Engineer: The target is the ribonuclease P protein component: MHKKLRLRNRADFNRIYRFGKSFANRQLVVYWSNKPDIERFRLGVSASKKIGNAVVRNRMRRLLKEIVRLHEAEIRDHVDLILIVRSGAVGMEYKELEKSVLHVLRKASLLRASGR

The starting binder is a nanobody: QWQLVESGGGLVQAGGSLRLSCTASGFTVSNYVMGWYRQTAGNEREWVAFILPFDALVYADSVEGRFTISRDNAKNTVYLQMNSLKPEDTAVYYCAATYRDPRTGRVTEYWGQGTPVTVSS

Backbone model:
């Protein structure tokens, strides 16, 4: 399930970066583009070499993927999104990073309305 | 007026390295999606590498691990370090900037003149 929600194609990353919208807080940047032909959403995660070594970058990517996986039902349909790690996120534990992820997704209108 | 000027192309033997530079005037490179494309005779331009605000990077599969894009904000310049060059990398390399109008959402691409790279076998 979550595996089907992974953005993997480098051409898709390029398209979203070039043509998509973005929002940033101190910890994260989200880029996103509408994708009407998919049922749910697809997630890409990026951490540049400027935030740390491979161990640090892999840890940050794993945390972001897990946060999004656990909130998957809250994310809107028909969207490709990429989360980019900023230096302000390095060293954060899960709960702090979770708040930052939800903040950037809410500000970008990427969360479903609170419906029943 | 936005301008992009590429330099650093030339002739190099297979296995060698070149560093391309792209200097911008009229805008600040760190605020925009900056990238490199290449074009061989008779073919469409293909994207090679992009660097974004906040230093996100993406590379085409054919160059991943061999090429590195970087940015020097003080010089308003983007670089493409090309290592382990192959004859298939022979092309004219173009720098590009992607502008997205925040009011209308229109996307415009600005292009440099190109710098030729030849990799001899």
């Amino acid at each position: 399930m979550h595996k089907k929600l992974r953005l993997r194609n480098r051409a898709d990353f390029n398209r979203i970066y070039r043509f998509g919208k973005s929002f940033a807080n101190r910890q994260l940047v989200v880029y996103w583009s509408n994708k009407p032909d998919i049922e749910r959403f697809r997630l890409g995660v990026s951490a540049s070499k400027k935030i740390g070594n491979a161990v640090v970058r892999n840890r940050m990517r794993r945390l972001l993927k897990e946060i999004v996986r656990l909130h998957e039902a809250e994310i809107r349909d028909h969207v490709d999104l990429i989360l980019i790690v900023r230096s302000g996120a390095v060293g954060m534990e899960y709960k702090e990073l979770e708040k930052s992820v939800l903040h950037v997704l809410r500000k970008a209108s990427l969360l479903r309305a609170s419906g029943r | 007026q936005w301008q992009l000027v590429e330099s650093g192309g030339g002739l190099v033997q297979a296995g060698g390295s070149l560093r391309l530079s792209c200097t911008a005037s009229g805008f600040t490179v760190s605020n925009y999606v900056m990238g490199w494309y290449r074009q061989t005779a008779g073919n469409e331009r293909e994207w090679v590498a992009f660097i974004l605000p906040f230093d996100a990077l993406v590379y085409a599969d054919s160059v991943e691990g061999r090429f590195t894009i970087s940015r020097d904000n003080a010089k308003n310049t983007v670089y493409l370090q090309m290592n382990s060059l192959k004859p298939e990398d022979t092309a004219v390399y173009y720098c590009a900037a992607t502008y997205r109008d925040p009011r209308t959402g229109r996307v415009t691409e600005y292009w440099g003149q190109g710098t030729p790279v030849t990799v001899s076998s």

How does it sit on the target?

Analyst: All the structures and outcomes here are computed by a model, and none is measured. Numbering runs sequentially along each chain, without an antibody scheme.

In CDR2, F50 rests on target N14 and R18, while L52 and V58 cover target Y17, all helical residues. Binder L52, F54 and A56 reach the target's strands, at Y31, V29 and I84 respectively. CDR3 lies over target R18, F19 and K21. From the framework, Y37 hydrogen-bonds to target R18, W47 meets target R10 and N14, and D61 and E64 form salt bridges with R10. Each step mutates the best design so far, the template.

Engineer: The first step is E109A, in CDR3. What happens?

Analyst: E109 forms a salt bridge with target R18. The mutant scores far below the template, and the model cannot place it reliably. Losing the negative charge beside that arginine is the likely cause.

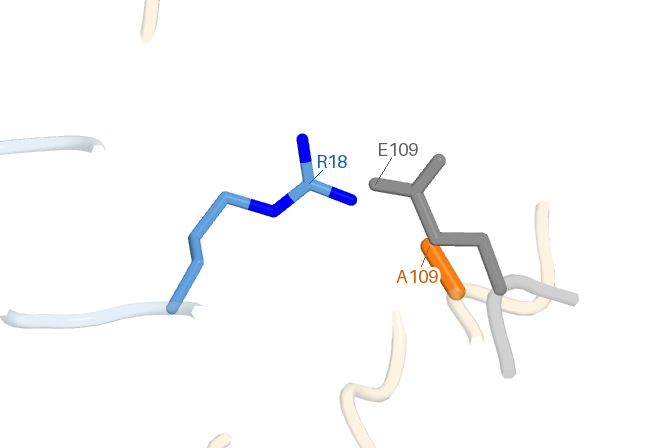
E109A beside target R18, with the old side chain gray, the new one orange and target residues blue. Only one of the repeated predictions is pictured each time, with dashes for its possible hydrogen bonds; the discussion ignores those that don't recur across predictions.

Engineer: What about F50N+L52R, in CDR2?

Analyst: F50 touches target N14 and R18, and L52 touches target Y17 and Y31. This is a far poorer predicted binder, with no dependable structure. Polar side chains probably spoil a hydrophobic patch, though neither mutation can be blamed alone.

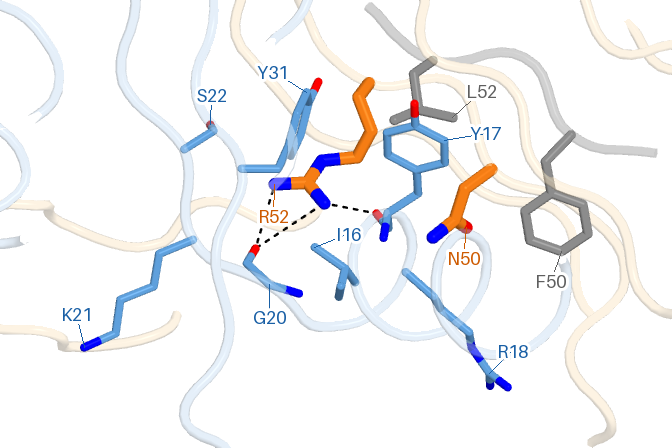
F50N+L52R near target Y17, R18 and Y31.

Engineer: And A56Y+T98Y?

Analyst: A56 in CDR2 touches target I84, and T98 in CDR3 lies against target R18. The pair scores far above the template and replaces it. Y56 keeps I84, reaches target S46 and S48, and hydrogen-bonds to S46. Y98 stays on R18, although that arginine loses its bonds to binder Y37 and E109. Fuller packing may explain the gain, but this step cannot divide the credit.

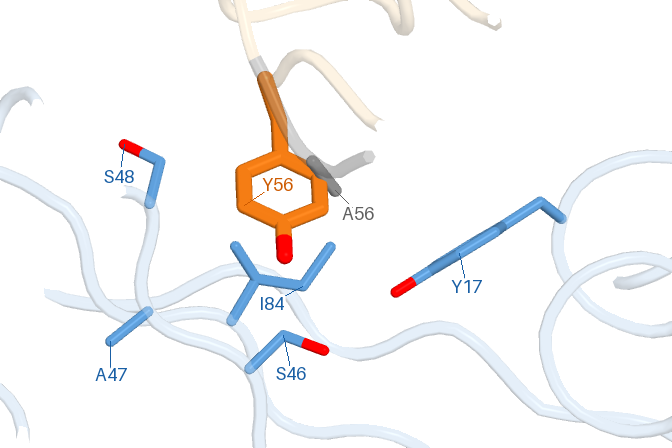
A56Y among target Y17, S46, S48 and I84.

Engineer: With both tyrosines carried forward, how does F50G+Y98Q fare?

Analyst: Both old rings lean on target R18, and F50 also meets N14. Predicted binding is much poorer, and no trustworthy pose emerges. Stripping both rings from around the arginine plausibly removes too much packing surface.

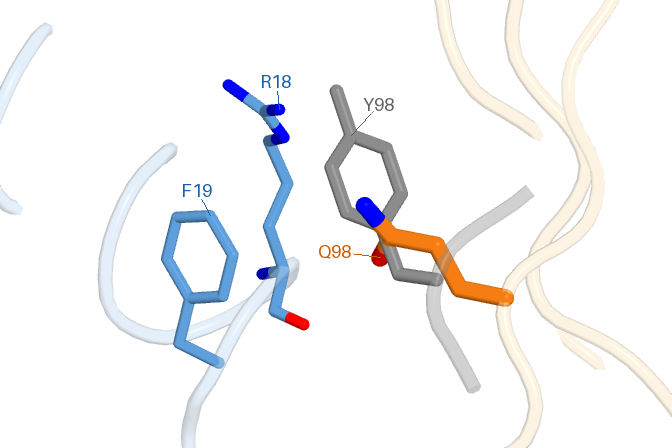
Y98Q beside target R18 and F19.

Engineer: What does Y98K do?

Analyst: It replaces the ring lying on target R18, and scores far below the template. There is no reliable structure to inspect, but lysine would bring a positive charge next to the arginine, so repulsion is a reasonable guess.

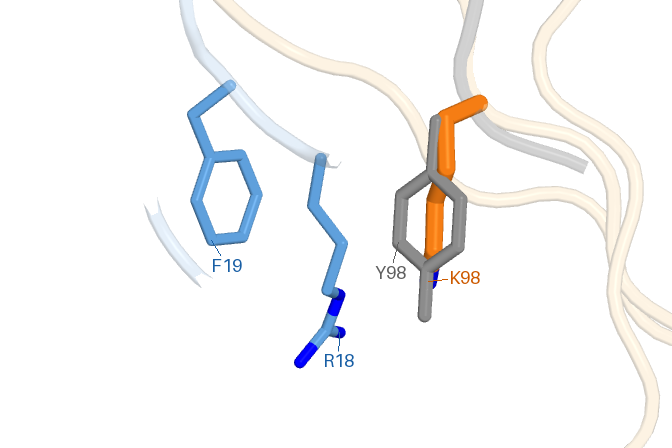
Y98K with target R18 and F19.

Engineer: And Y98S?

Analyst: The same ring on target R18 gives way to a small hydroxyl side chain. The design scores about level with the template, which keeps Y98. S98 still touches R18, and binder Y37 and E109 regain their bonds to it, perhaps making up for the ring. On target Y17, binder F50 gains a contact as V58 loses one.

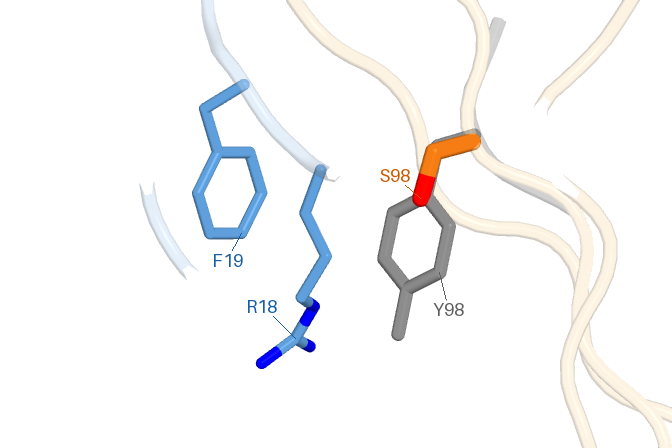
Y98S next to target R18 and F19.

Engineer: Over in CDR2, what about F54Y?

Analyst: In this template F54 sits on target A24 and V29. Predicted binding is essentially unchanged, so the template stays. Tyrosine keeps both contacts and reaches target R86, suggesting that the ring does the work and the hydroxyl adds little.

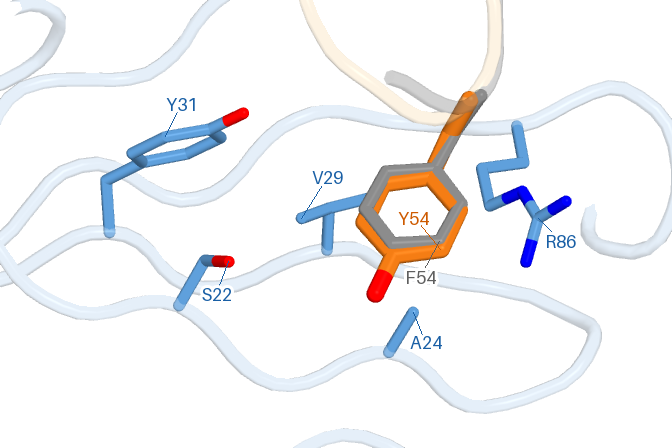
F54Y near target A24, V29 and R86.

Engineer: How does F50Q compare?

Analyst: F50 lies across target N14 and R18. The mutant is a far poorer predicted binder and has no convincing placement. This isolates position 50: a flexible, polar amide apparently cannot stand in for a flat ring against the helix.

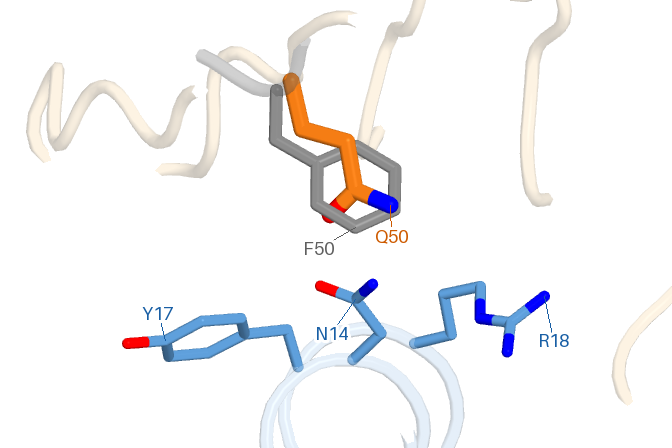
F50Q facing target N14, Y17 and R18.

Engineer: What comes of F54Y+Y98E?

Analyst: F54 covers target A24 and V29, and Y98 covers target R18. Together the mutations score far below the template. Yet E98 forms a salt bridge with R18, and Y54 spreads onto target S22 and F23. Meanwhile binder F50 leaves target N14, and Y56 loses its packing against target S46 and S48. Since F54Y alone is neutral, suspicion falls on the glutamate.

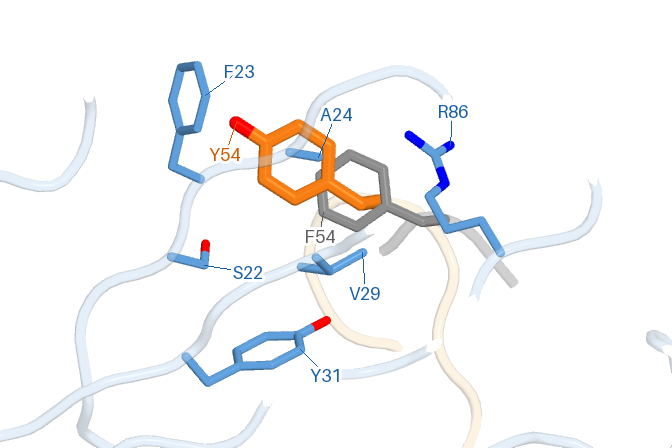
F54Y among target S22, F23, A24 and V29.

Engineer: What if position 56 reverts, with Y56A?

Analyst: Y56 touches target S46, S48 and I84 and hydrogen-bonds to S46. The reversion scores below the template. Alanine retains only I84, which suggests that the tyrosine's extra reach contributes to the earlier gain.

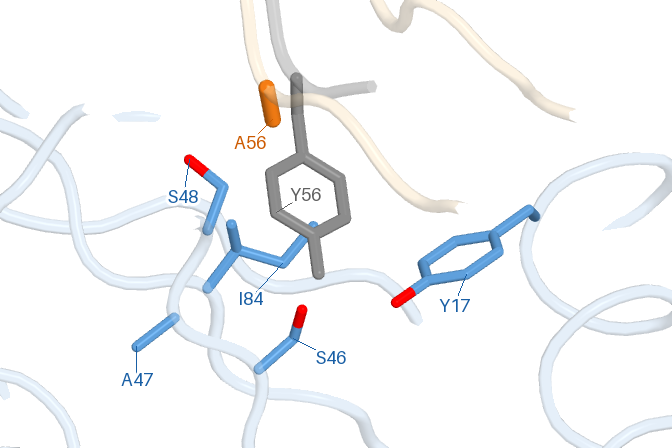
Y56A near target S46, S48 and I84.

Engineer: And Y98E by itself?

Analyst: Here only the ring against target R18 changes. The result is a much poorer predicted binder, with no settled pose. An opposite charge is evidently not enough. Perhaps the carboxylate costs more to strip of water than it recovers.

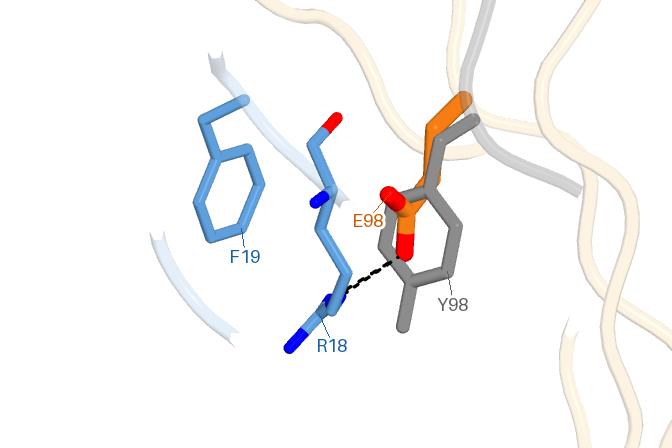
Y98E beside target R18 and F19.

Engineer: What about Y98Q+V107L, both in CDR3?

Analyst: Y98 contacts target R18, and V107 contacts target F19. The design scores far below the template, and its placement is too uncertain to show why. Glutamine appears in another unfavorable pair, but neither step tests it alone.

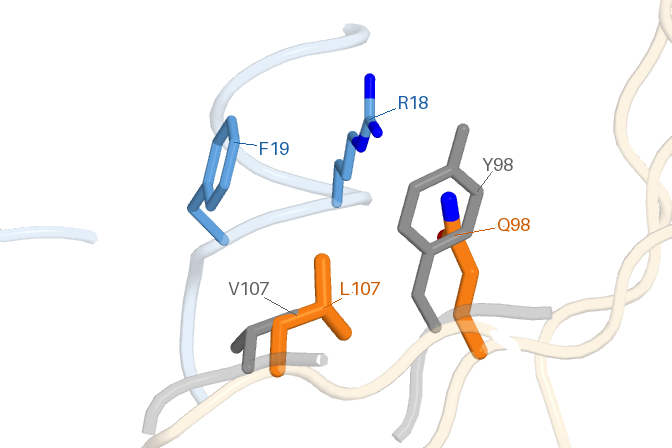
Y98Q+V107L alongside target R18 and F19.

Engineer: How does Y98D do?

Analyst: Aspartate takes over from the tyrosine on target R18, and predicted binding drops sharply. No reliable pose is available, but the agreement with glutamate suggests that this position tolerates acids poorly at either length.

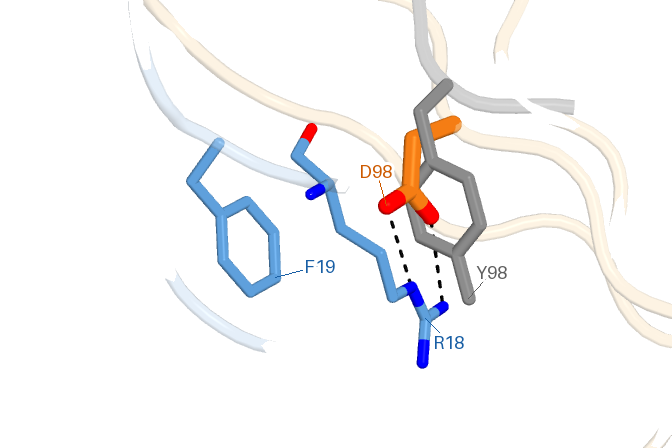
Y98D with target R18 and F19.

Engineer: And Y98I?

Analyst: The ring on target R18 becomes a branched hydrocarbon. This scores below the template, though less severely than the charged replacements. I98 touches target R18 and F19, but binder R100 loses its hydrogen bond to the target G20 backbone, and Y56 no longer packs against target S46 and S48. The branched shape may shift how the loops sit.

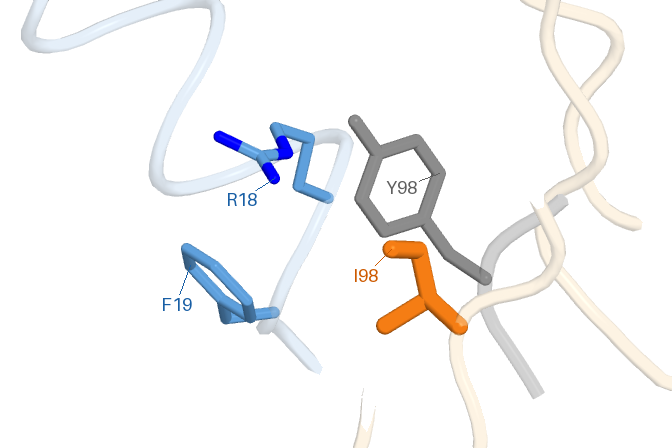
Y98I next to target R18 and F19.

Engineer: What does Y56S give?

Analyst: Y56 spans target S46, S48 and I84. Serine makes a poorer predicted binder. Like alanine, it touches only I84, and it seems too short to reproduce the tyrosine's hydrogen bond to S46.

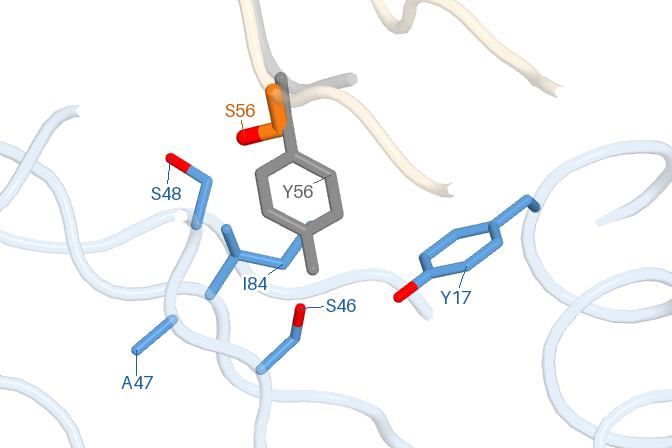
Y56S facing target S46, S48 and I84.

Engineer: And Y56V?

Analyst: Again the mutation removes the ring on target S46, S48 and I84. It scores above the template, so V56 is carried forward with Y98. Valine nestles against target Y31 and I84. The backbone of binder P53 now hydrogen-bonds to Y31, and F54 extends onto target S22 and F23. A compact hydrophobic side chain probably lets CDR2 settle onto the strands while filling space that alanine and serine leave empty.

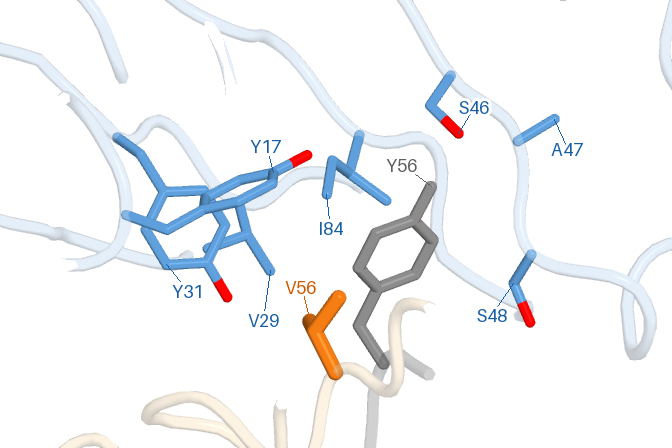
Y56V among target Y31, S46, S48 and I84.

Engineer: From that template, what about F50S+V56I?

Analyst: F50 now covers target N14, Y17 and R18, while V56 meets target Y31 and I84. The pair is a far poorer predicted binder. S50 hydrogen-bonds to N14, as do binder Y37 and W47, and I56 touches target Y17, S48 and I84. However, the contacts that P53 and F54 have just gained disappear. New hydrogen bonds seem not to repay the lost ring, in keeping with F50Q, though isoleucine may share the blame.

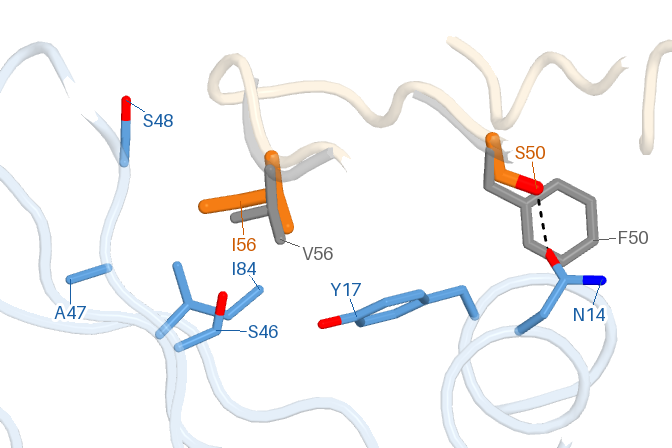
F50S+V56I near target N14, Y17, S48 and I84, with the old binder laid onto the new pose.

Engineer: How about P53E+F54Y?

Analyst: The P53 backbone bonds to target Y31, and F54 lies over target S22, F23, A24 and V29. This scores below the template. Those contacts all survive, and E53 adds hydrogen bonds to S22 and Y31, but binder V56 loses Y31 and R100 loses its packing on target K21. Proline's rigidity may help shape the loop, although that mutation is not isolated.

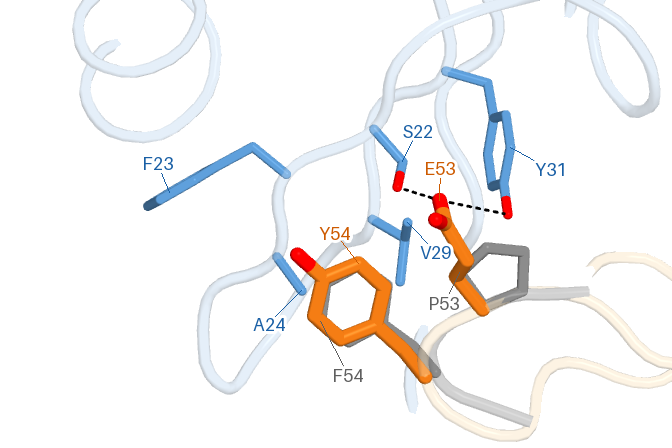
P53E+F54Y beside target S22, F23, A24, V29 and Y31.

Engineer: And F54I?

Analyst: F54 covers that same strand surface, target S22, F23, A24 and V29. Predicted binding is much poorer. I54 touches only target V29 and I84, and binder P53 and V56 both lose hold of target Y31. Being hydrophobic appears insufficient where a broad, flat ring fits.

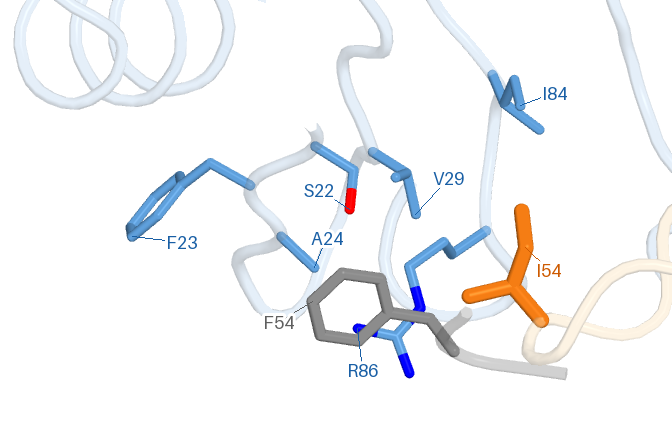
F54I near target S22, F23, A24, V29 and I84.

Engineer: Which design comes out best overall?

Analyst: The one carrying A56V+T98Y relative to the start: QWQLVESGGGLVQAGGSLRLSCTASGFTVSNYVMGWYRQTAGNEREWVAFILPFDVLVYADSVEGRFTISRDNAKNTVYLQMNSLKPEDTAVYYCAAYYRDPRTGRVTEYWGQGTPVTVSS

It is a far better predicted binder than the starting design, with moderate confidence in the modelled interface.

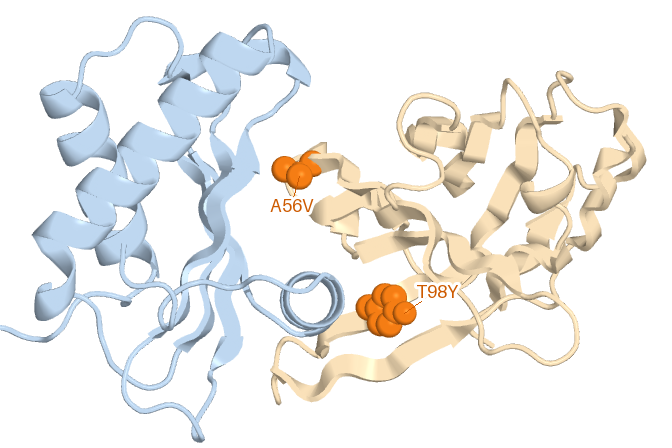
The whole final complex, with the target pale blue, the binder pale orange and the side chains of A56V+T98Y as orange spheres.

Engineer: So what does this target want from a binder?

Analyst: The predictions favor a largely hydrophobic CDR2 bridging helix and strands. That means phenylalanine at binder position 50, against target N14, Y17 and R18, and an aromatic ring at 54, over target S22 to A24 and V29. At 56, valine against target Y31 and I84 does best, ahead of tyrosine, with alanine and serine behind. Keeping binder L52, P53 and V107 looks prudent, though that evidence comes only from paired mutations.

Beside target R18, the predictions favor tyrosine or serine at binder position 98. They also favor keeping E109, which matters in the starting design even though its salt bridge is absent from the final one. They disfavor either charge or isoleucine at 98, isoleucine at 54, and trading the ring at 50 for a polar side chain. On this surface, an added salt bridge or hydrogen bond can accompany poorer predicted binding when packing is lost nearby.